# Reading a nanobody's interface with CopC through its mutants

The target is the copper resistance protein CopC from a Chthoniobacterales bacterium, or possibly one domain of it.

Target sequence: MSHLSALAAALTLLALQTSALAHSTLDRSEPKDGAILKELPNEIRIWFTEPIKVGLSTVEARNEAGHQIDRQDLRADKKEPVLVSLSLLPNLGVGTYRVSWTAVAQDMHVSKGSYSFRITP

The site combines loop residues (Lys53 to Leu56, Gln72 to Leu74, and Asp107) with strand residues, including Val104, Met108, His109, Val110 and Lys112. It offers both greasy side chains and backbone available for hydrogen bonding.

The binder is a 125-residue nanobody, numbered sequentially rather than by an antibody scheme.

Starting design: DVQLVESGGGLVQPGGSLRLSCAASGRGFSNYPMGWFRQAPGKEREFVVAISWNGSTSDAVSLEGRFTISRDNAKNTVYLQINSLRPEDTAVYYCASFGPSTTITRDGRIIPDYWGQGTLVTVSS

The predicted pose of the binder on its target:
């Protein structure tokens, strides 16, 4: 009885420790990482693995020259809490664009990442 | 260099509303995220709501949208509108900034660089 109780307690502690380290990271995006587009996107959509605090988070889109080409209007979807959107400037040119993000999860954990997409003629 | 001073706390009835203010001074803080936290007696300080430099907001899901943050950059002031007050909202409310000295703990949690001294909100029951 005592050996089984100690094992169960250890497994419970391990599970709690892994849950306490959970971060919100990229689940999927539109455009997707590595996407090659002919049509100019109006916005970036990102689904995170957990809801993020948009008031403390950043998402930026930049062209190859490093110029920011988003409208700095990061917002969370009211119906899908894991979905955020970021509007893009019009008339994006041909080239590769990098989206960089810093996400603050509901428990205040921070994660960072980036991905890219390309616009072709 | 940033100093944050909260005001507007007090005693309110359940179902009432209250507007808290946070006046900031020192280096310009209008370019940084700001937030409100609260601490009930015997509990840990918890996140309430935050606003980015350009007005994007997020709140704690458990607060059911009853807490709204806004900012007036011309006055260097951040506001917290609290609606439909309940006895469990009784707490000291703290303004916080996420400026250039914002840090991240070893376990990955973001920590504001400045805190106000707090303002007490008491909801009678």
């Amino acid at each position: 009885m005592s050996h089984l109780s100690a094992l169960a307690a250890a497994l419970t502690l391990l599970a709690l420790q892994t849950s306490a380290l959970a971060h919100s990271t990229l689940d999927r995006s539109e455009p997707k990482d590595g996407a090659i587009l002919k049509e100019l996107p109006n916005e970036i959509r990102i689904w995170f693995t957990e809801p993020i605090k948009v008031g403390l988070s950043t998402v930026e889109a930049r062209n190859e020259a490093g110029h920011q080409i988003d409208r700095q209007d990061l917002r969370a979807d009211k119906k899908e809490p894991v979905l955020v959107s970021l509007s893009l400037l019009p008339n994006l040119g041909v080239g590769t664009y990098r989206v960089s993000w810093t996400a603050v999860a509901q428990d205040m954990h921070v994660s960072k990442g980036s991905y890219s997409f390309r616009i072709t003629p | 260099d940033v100093q944050l001073v909260e005001s507007g706390g007090g005693l309110v009835q359940p179902g009432g509303s209250l507007r808290l203010s946070c006046a900031a001074s020192g280096r310009g803080f209008s370019n940084y995220p700001m937030g409100w936290f609260r601490q009930a007696p015997g509990k840990e300080r918890e996140f309430v709501v935050a606003i980015s430099w350009n007005g994007s907001t997020s709140d704690a899901v458990s607060l059911e949208g009853r807490f709204t943050i806004s900012r007036d950059n011309a006055k260097n002031t951040v506001y917290l509108q609290i609606n439909s007050l309940r006895p469990e909202d009784t707490a000291v409310y703290y303004c916080a900034s996420f400026g250039p000295s914002t840090t991240i703990t070893r376990d990955g949690r973001i920590i504001p660089d400045y805190w106000g001294q707090g303002t007490l909100v008491t909801v009678s029951s």

Initially, its CDR2 lies against the target's loops, while CDR3 runs along the strand around target Met108. Every structure and effect here is computed, with no lab measurement behind it. Each mutant is built on and compared with the template, the best design so far.

## 1. What do I51L, F98L and D107R do together?

Result: Predicted affinity is much lower, and the template stays.

In the template, CDR2's Ile51 grazes target Gly55. In CDR3, Phe98 rests on target Leu56, and the backbone of Asp107 hydrogen-bonds to target His109. The mutant reshapes two hydrophobic side chains and reverses a charge, but it has no reliable pose, so the cause cannot be singled out.

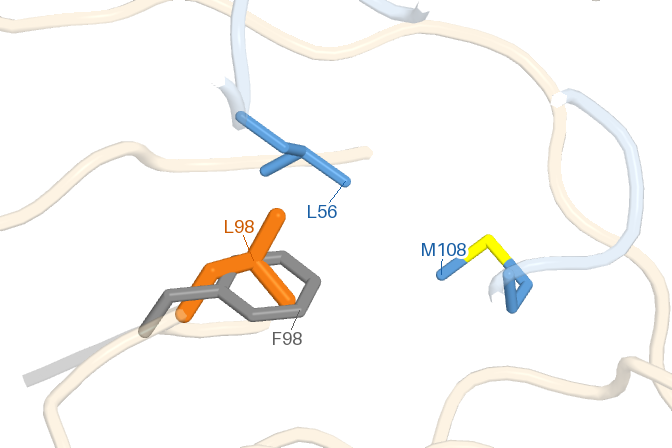
F98L, laid onto the template's pose near target Leu56 and Met108, with the old side chain gray, the new one orange and target residues blue. Each close-up shows one of several predicted models, with close polar atoms joined by dashes; the text follows the consensus of the predictions, so the two can differ.

## 2. How does I51W fare in CDR2?

Result: This mutation is predicted to be severely damaging.

Binder Ile51 only brushes target Gly55, yet with tryptophan there the complex cannot be placed with confidence. This position commonly faces into a nanobody's core, so the bulky ring may distort CDR2 from behind.

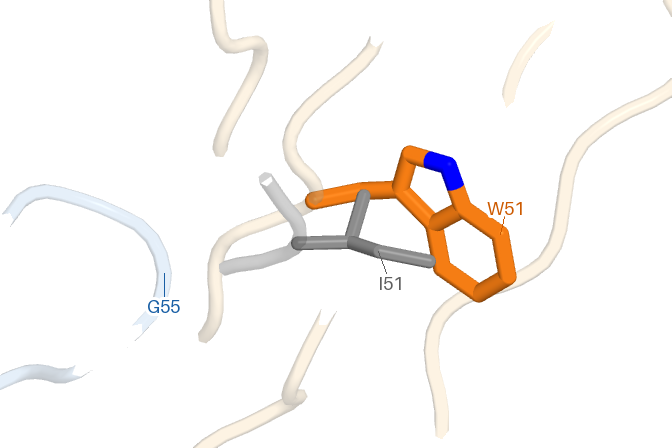
I51W beside target Gly55.

## 3. What does T105D do in CDR3?

Result: Predicted affinity is higher, and this mutant becomes the template.

Neither threonine nor aspartate keeps a steady contact with CopC. Elsewhere, binder Pro33 gains packing against target Leu56, while binder Phe37 leaves target Met108. The new charge may influence how CDR3 sits, but the contacts do not explain the gain.

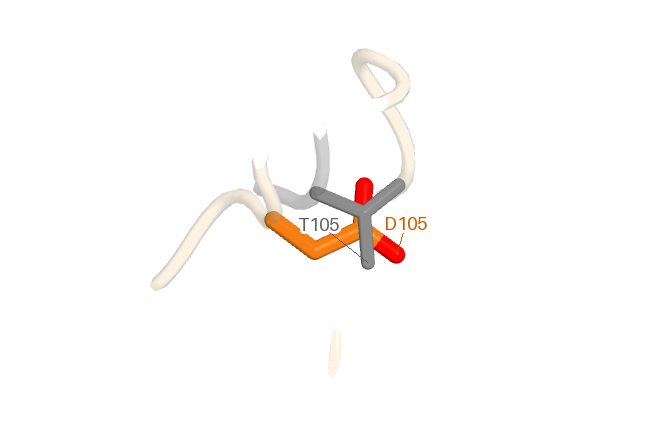
T105D, with no target residue close enough to draw.

## 4. What happens with F98D in CDR3?

Result: Predicted affinity falls steeply, so the mutation is dropped.

In this template, binder Phe98 lies against target Leu56 and Met108. With aspartate, no dependable pose emerges. A small, charged group is probably a poor replacement here, since it would have to shed water beside greasy side chains that offer no polar partner.

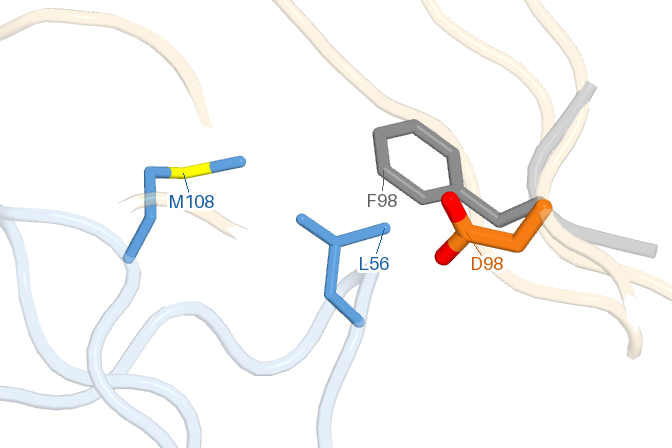
F98D, laid onto the template's pose near target Leu56 and Met108.

## 5. How does I110L fare in CDR3?

Result: The swap is predicted to be advantageous and joins T105D in the template.

Binder Ile110 touches target Val104, Met108 and Val110. Leucine trades the contact with target Val110 for one with Leu56 and keeps the backbone hydrogen bond to Met108, although binder Phe47 loses touch with that methionine. Leucine branches farther from the backbone, which may help it bridge the target's strand and loop.

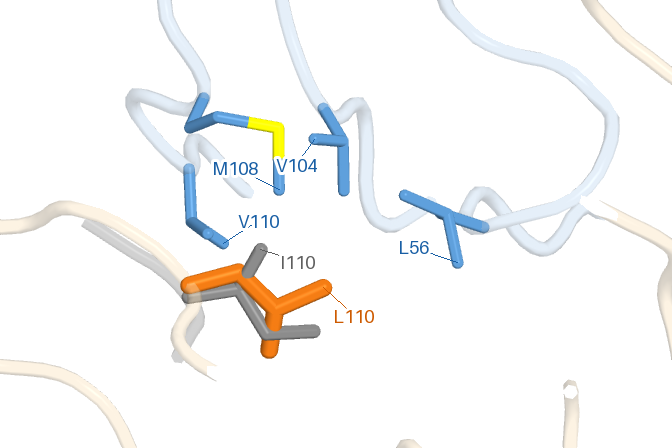
I110L among target Leu56, Val104, Met108 and Val110.

## 6. What does L110V do at the same position?

Result: Predicted affinity is lower, and leucine stays.

Valine preserves the backbone bond to target Met108 and still touches target Val104, but loses leucine's packing against Leu56 and Met108. Among the three side chains tried here, reach seems to matter: valine is hydrophobic but probably too short to span the patch.

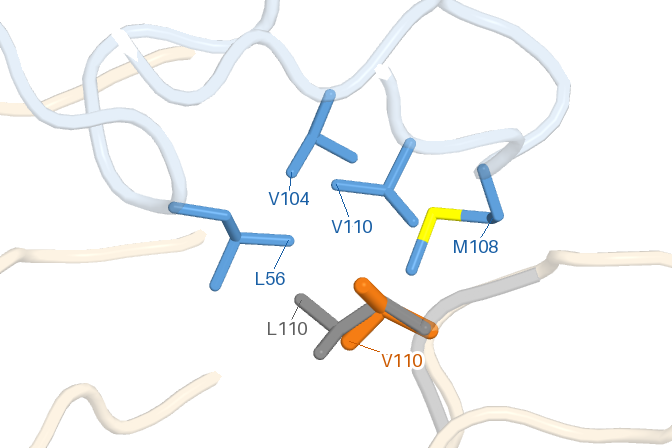
L110V among target Leu56, Val104, Met108 and Val110.

## 7. What do I51L, S56N and G108F do together?

Result: The combination is predicted to be highly damaging and is set aside.

In CDR2, Leu51 has no steady target contact. Asn56 keeps serine's hydrogen bond to the backbone of target Leu74 and adds packing on Val54. In CDR3, Phe108 retains glycine's backbone bond to target Val110 and reaches target His23.

Binder Phe47 also regains target Met108, but binder Ser52 loses its backbone bond to target Gly55. A disturbed CDR2 may outweigh the added packing, though no single mutation can be blamed.

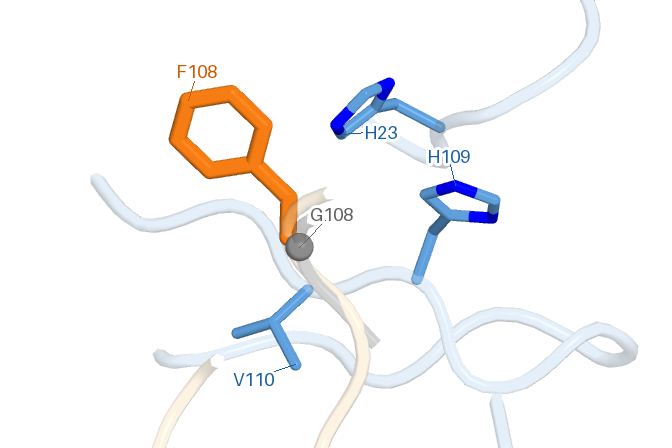
G108F near target His23, His109 and Val110.

## 8. How do I51V, S56V and R109P fare together?

Result: Predicted affinity is far lower, leaving the template unchanged.

Binder Val51 grazes target Gly55, as isoleucine does. Binder Val56 sits against target Val54 and Gly55 but lacks the hydroxyl to bond with Leu74. In CDR3, Pro109 makes only glancing contact with target Met108 and His109, where arginine packs.

Binder Phe47 and Asp59 gain contacts, but Phe98 leaves target Met108, and the bonds from binder Ser52 to target Gly55 and binder Asp107 to target His109 disappear. Both loops seem to loosen, and the mutations' separate effects are unknown.

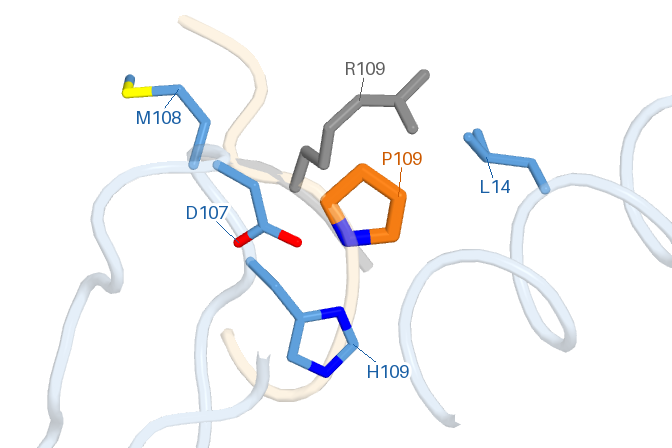
R109P near target Leu14, Asp107, Met108 and His109.

## 9. What happens with I51T, T57M and F98I?

Result: Together they are predicted to be very damaging, and none is kept.

The CDR2 residues at 51 and 57 remain at the fringe of the target's loop. Binder Ile98 keeps target Leu56 but loses Met108, and binder Ser52 stops packing on target Gly55. Framework residues Phe37 and Phe47 pick up contacts on the Leu56 and Met108 patch, apparently without compensating. This mutant alone cannot apportion the loss.

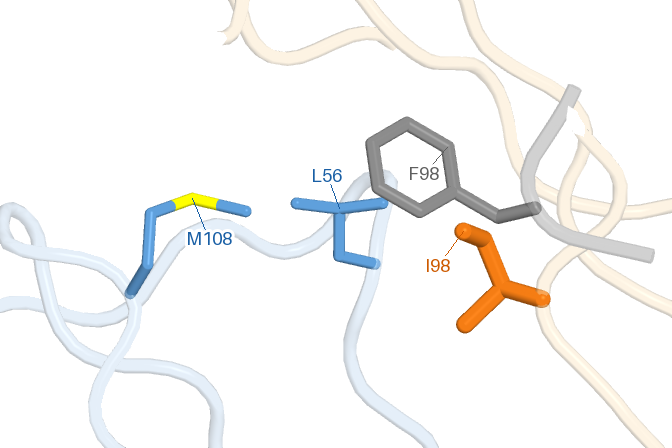
F98I, from the triple mutant, beside target Leu56 and Met108.

## 10. What does N54G do in CDR2?

Result: The mutation is predicted to be tolerated, with about the same affinity, and the template stays.

Binder Asn54 hydrogen-bonds to the backbone of target Gln72, which glycine scarcely touches. Meanwhile, binder Ser56 gains packing on target Val54. A bond at the rim may be worth little because water can replace it.

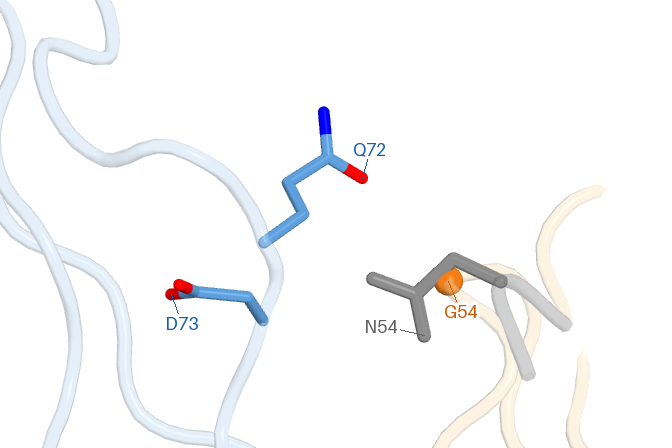
N54G near target Gln72 and Asp73.

## 11. What do A50V, S52H and R109G do together?

Result: Predicted affinity drops sharply, and the mutant is discarded.

In the template's CDR2, Ala50 touches target Leu56, and Ser52 nestles against target Gly55 with a backbone bond. CDR3's Arg109 lies along target Met108 and His109. The mutant has no trustworthy pose. Larger CDR2 side chains could crowd the target's loop, and glycine removes arginine's packing surface, but these possibilities are not separated.

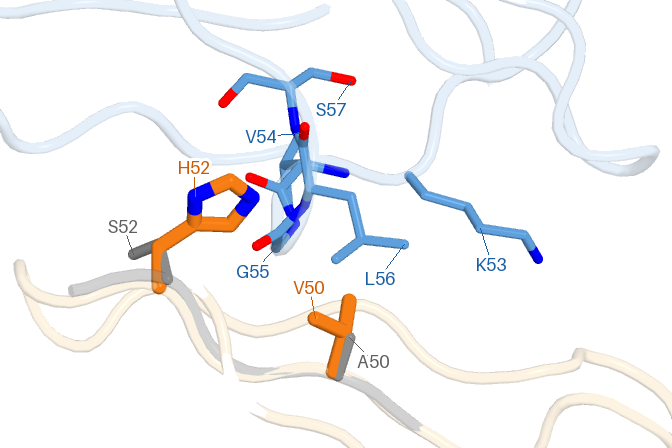
S52H and A50V, laid onto the template's pose beside target Lys53 to Ser57.

## 12. How does S101P fare in CDR3?

Result: Predicted affinity is essentially unchanged, so serine is retained.

Neither residue makes a lasting contact with CopC. Proline restricts the backbone, but this part of the loop appears to accept that without benefiting.

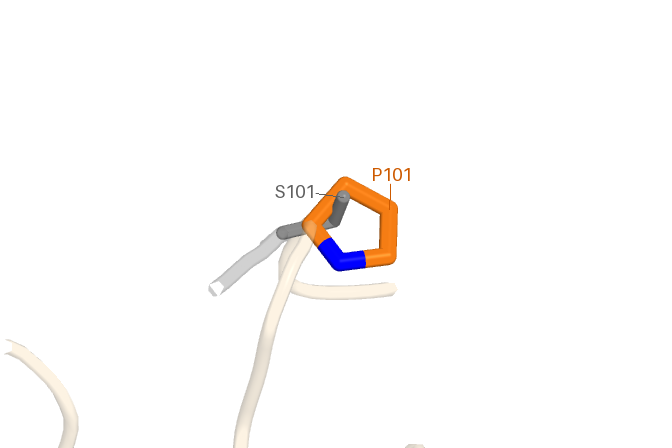
S101P, with no target residue within drawing range.

## 13. What happens with T103L in CDR3?

Result: Leucine is predicted to be tolerated, with no clear gain, and is not carried forward.

Like threonine, it has no steady contact with the target. Extra hydrophobic surface presumably adds little when it has nothing to pack against.

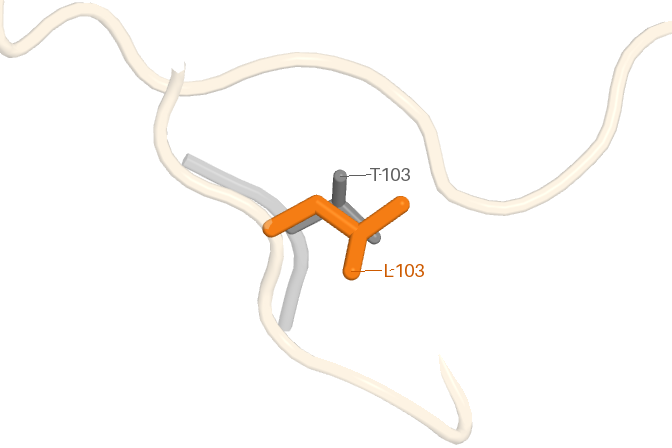
T103L, with no target residue near enough to show.

## 14. What does F98I do on its own?

Result: Predicted affinity is much lower, and phenylalanine stays.

As in mutant 9, binder Ile98 holds target Leu56 but loses Met108, while binder Phe37 and Phe47 gain contacts. Binder Pro33 now leaves target Leu56, binder Leu110 leaves target Val104, and the backbone bond from binder Ser52 to target Gly55 breaks.

This mutation could therefore account for mutant 9's loss by itself. With aspartate also faring badly, the inference is that the broad ring supports the surrounding interface in a way that hydrophobicity alone cannot.

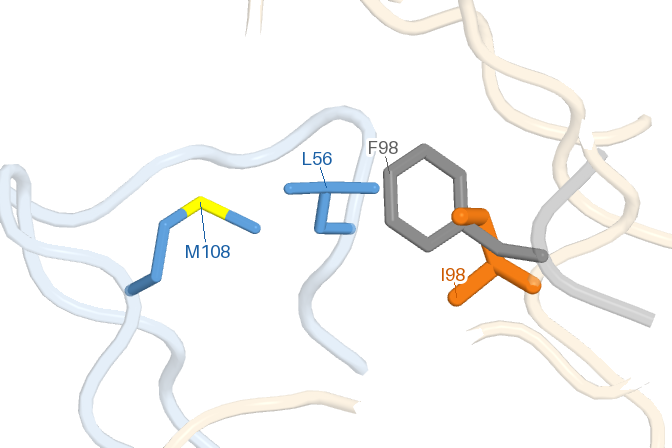
F98I alone, beside target Leu56 and Met108.

## 15. How does I104F fare in CDR3?

Result: The mutation is predicted to be damaging and is left out.

Both isoleucine and phenylalanine touch target Val110, but the mutant loses the backbone bond between binder Gly108 and that same valine. The larger ring may push CDR3 away from the strand.

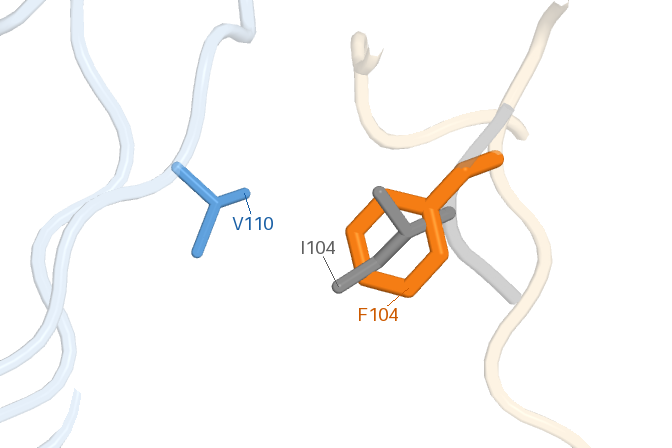
I104F against target Val110.

## 16. What do P33A, N54G and I104V do together?

Result: Predicted affinity is higher, and all three enter the template.

In CDR1, Ala33 only skims target Gly55 and Leu56, whereas proline packs on Leu56. Binder Gly54 again gives up the bond to target Gln72, and binder Val104 keeps its contact with target Val110.

Binder Thr102 now settles against target Val110 and Lys112, and binder Ser56 against target Val54. Binder Trp53 leaves target Gln72, and binder Phe98 leaves target Met108. Smaller side chains may let the loops sit closer. N54G alone is predicted to be neutral, but the credit cannot be assigned to either other mutation individually.

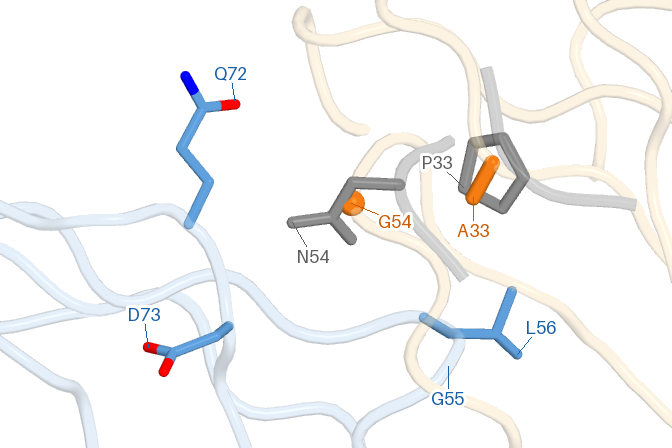
P33A and N54G near target Gly55, Leu56, Gln72 and Asp73.

## What does CopC want from a binder?

The best design overall carries P33A, N54G, I104V, T105D and I110L. Its modelled interface is confident, and its predicted affinity is far higher than the starting design's.

Final design: DVQLVESGGGLVQPGGSLRLSCAASGRGFSNYAMGWFRQAPGKEREFVVAISWGGSTSDAVSLEGRFTISRDNAKNTVYLQINSLRPEDTAVYYCASFGPSTTVDRDGRLIPDYWGQGTLVTVSS

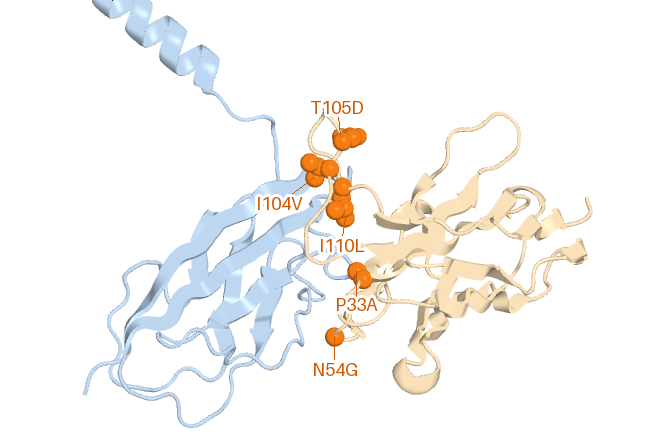
The final complex, with CopC pale blue, the nanobody pale orange and side chains that differ from the start as orange spheres.

The predictions favor covering the hydrophobic patch formed by target Leu56, Val104, Met108 and Val110. Leucine at binder position 110 spans it in the final design, and phenylalanine at 98 rests against target Leu56.

They also favor backbone pairing on either side: binder Gly108 and Leu110 with target Val110 and Met108, and binder Ser52 with target Gly55. Binder Ser56 and Ser58 add hydrogen bonds to the target's loops, and binder Arg109 lies along target Met108 and His109, although none of these side chains is tested alone. A compact aliphatic residue suits binder position 104, and aspartate is favored at 105 for reasons the contacts leave open. Binder positions 54, 101 and 103 accept the changes tried.

The predictions argue against replacing binder Phe98, shortening Leu110 or putting a bulky ring at 104. Binder Ile51 is also best left alone: every mutant that changes it fares badly, though only tryptophan is tested by itself.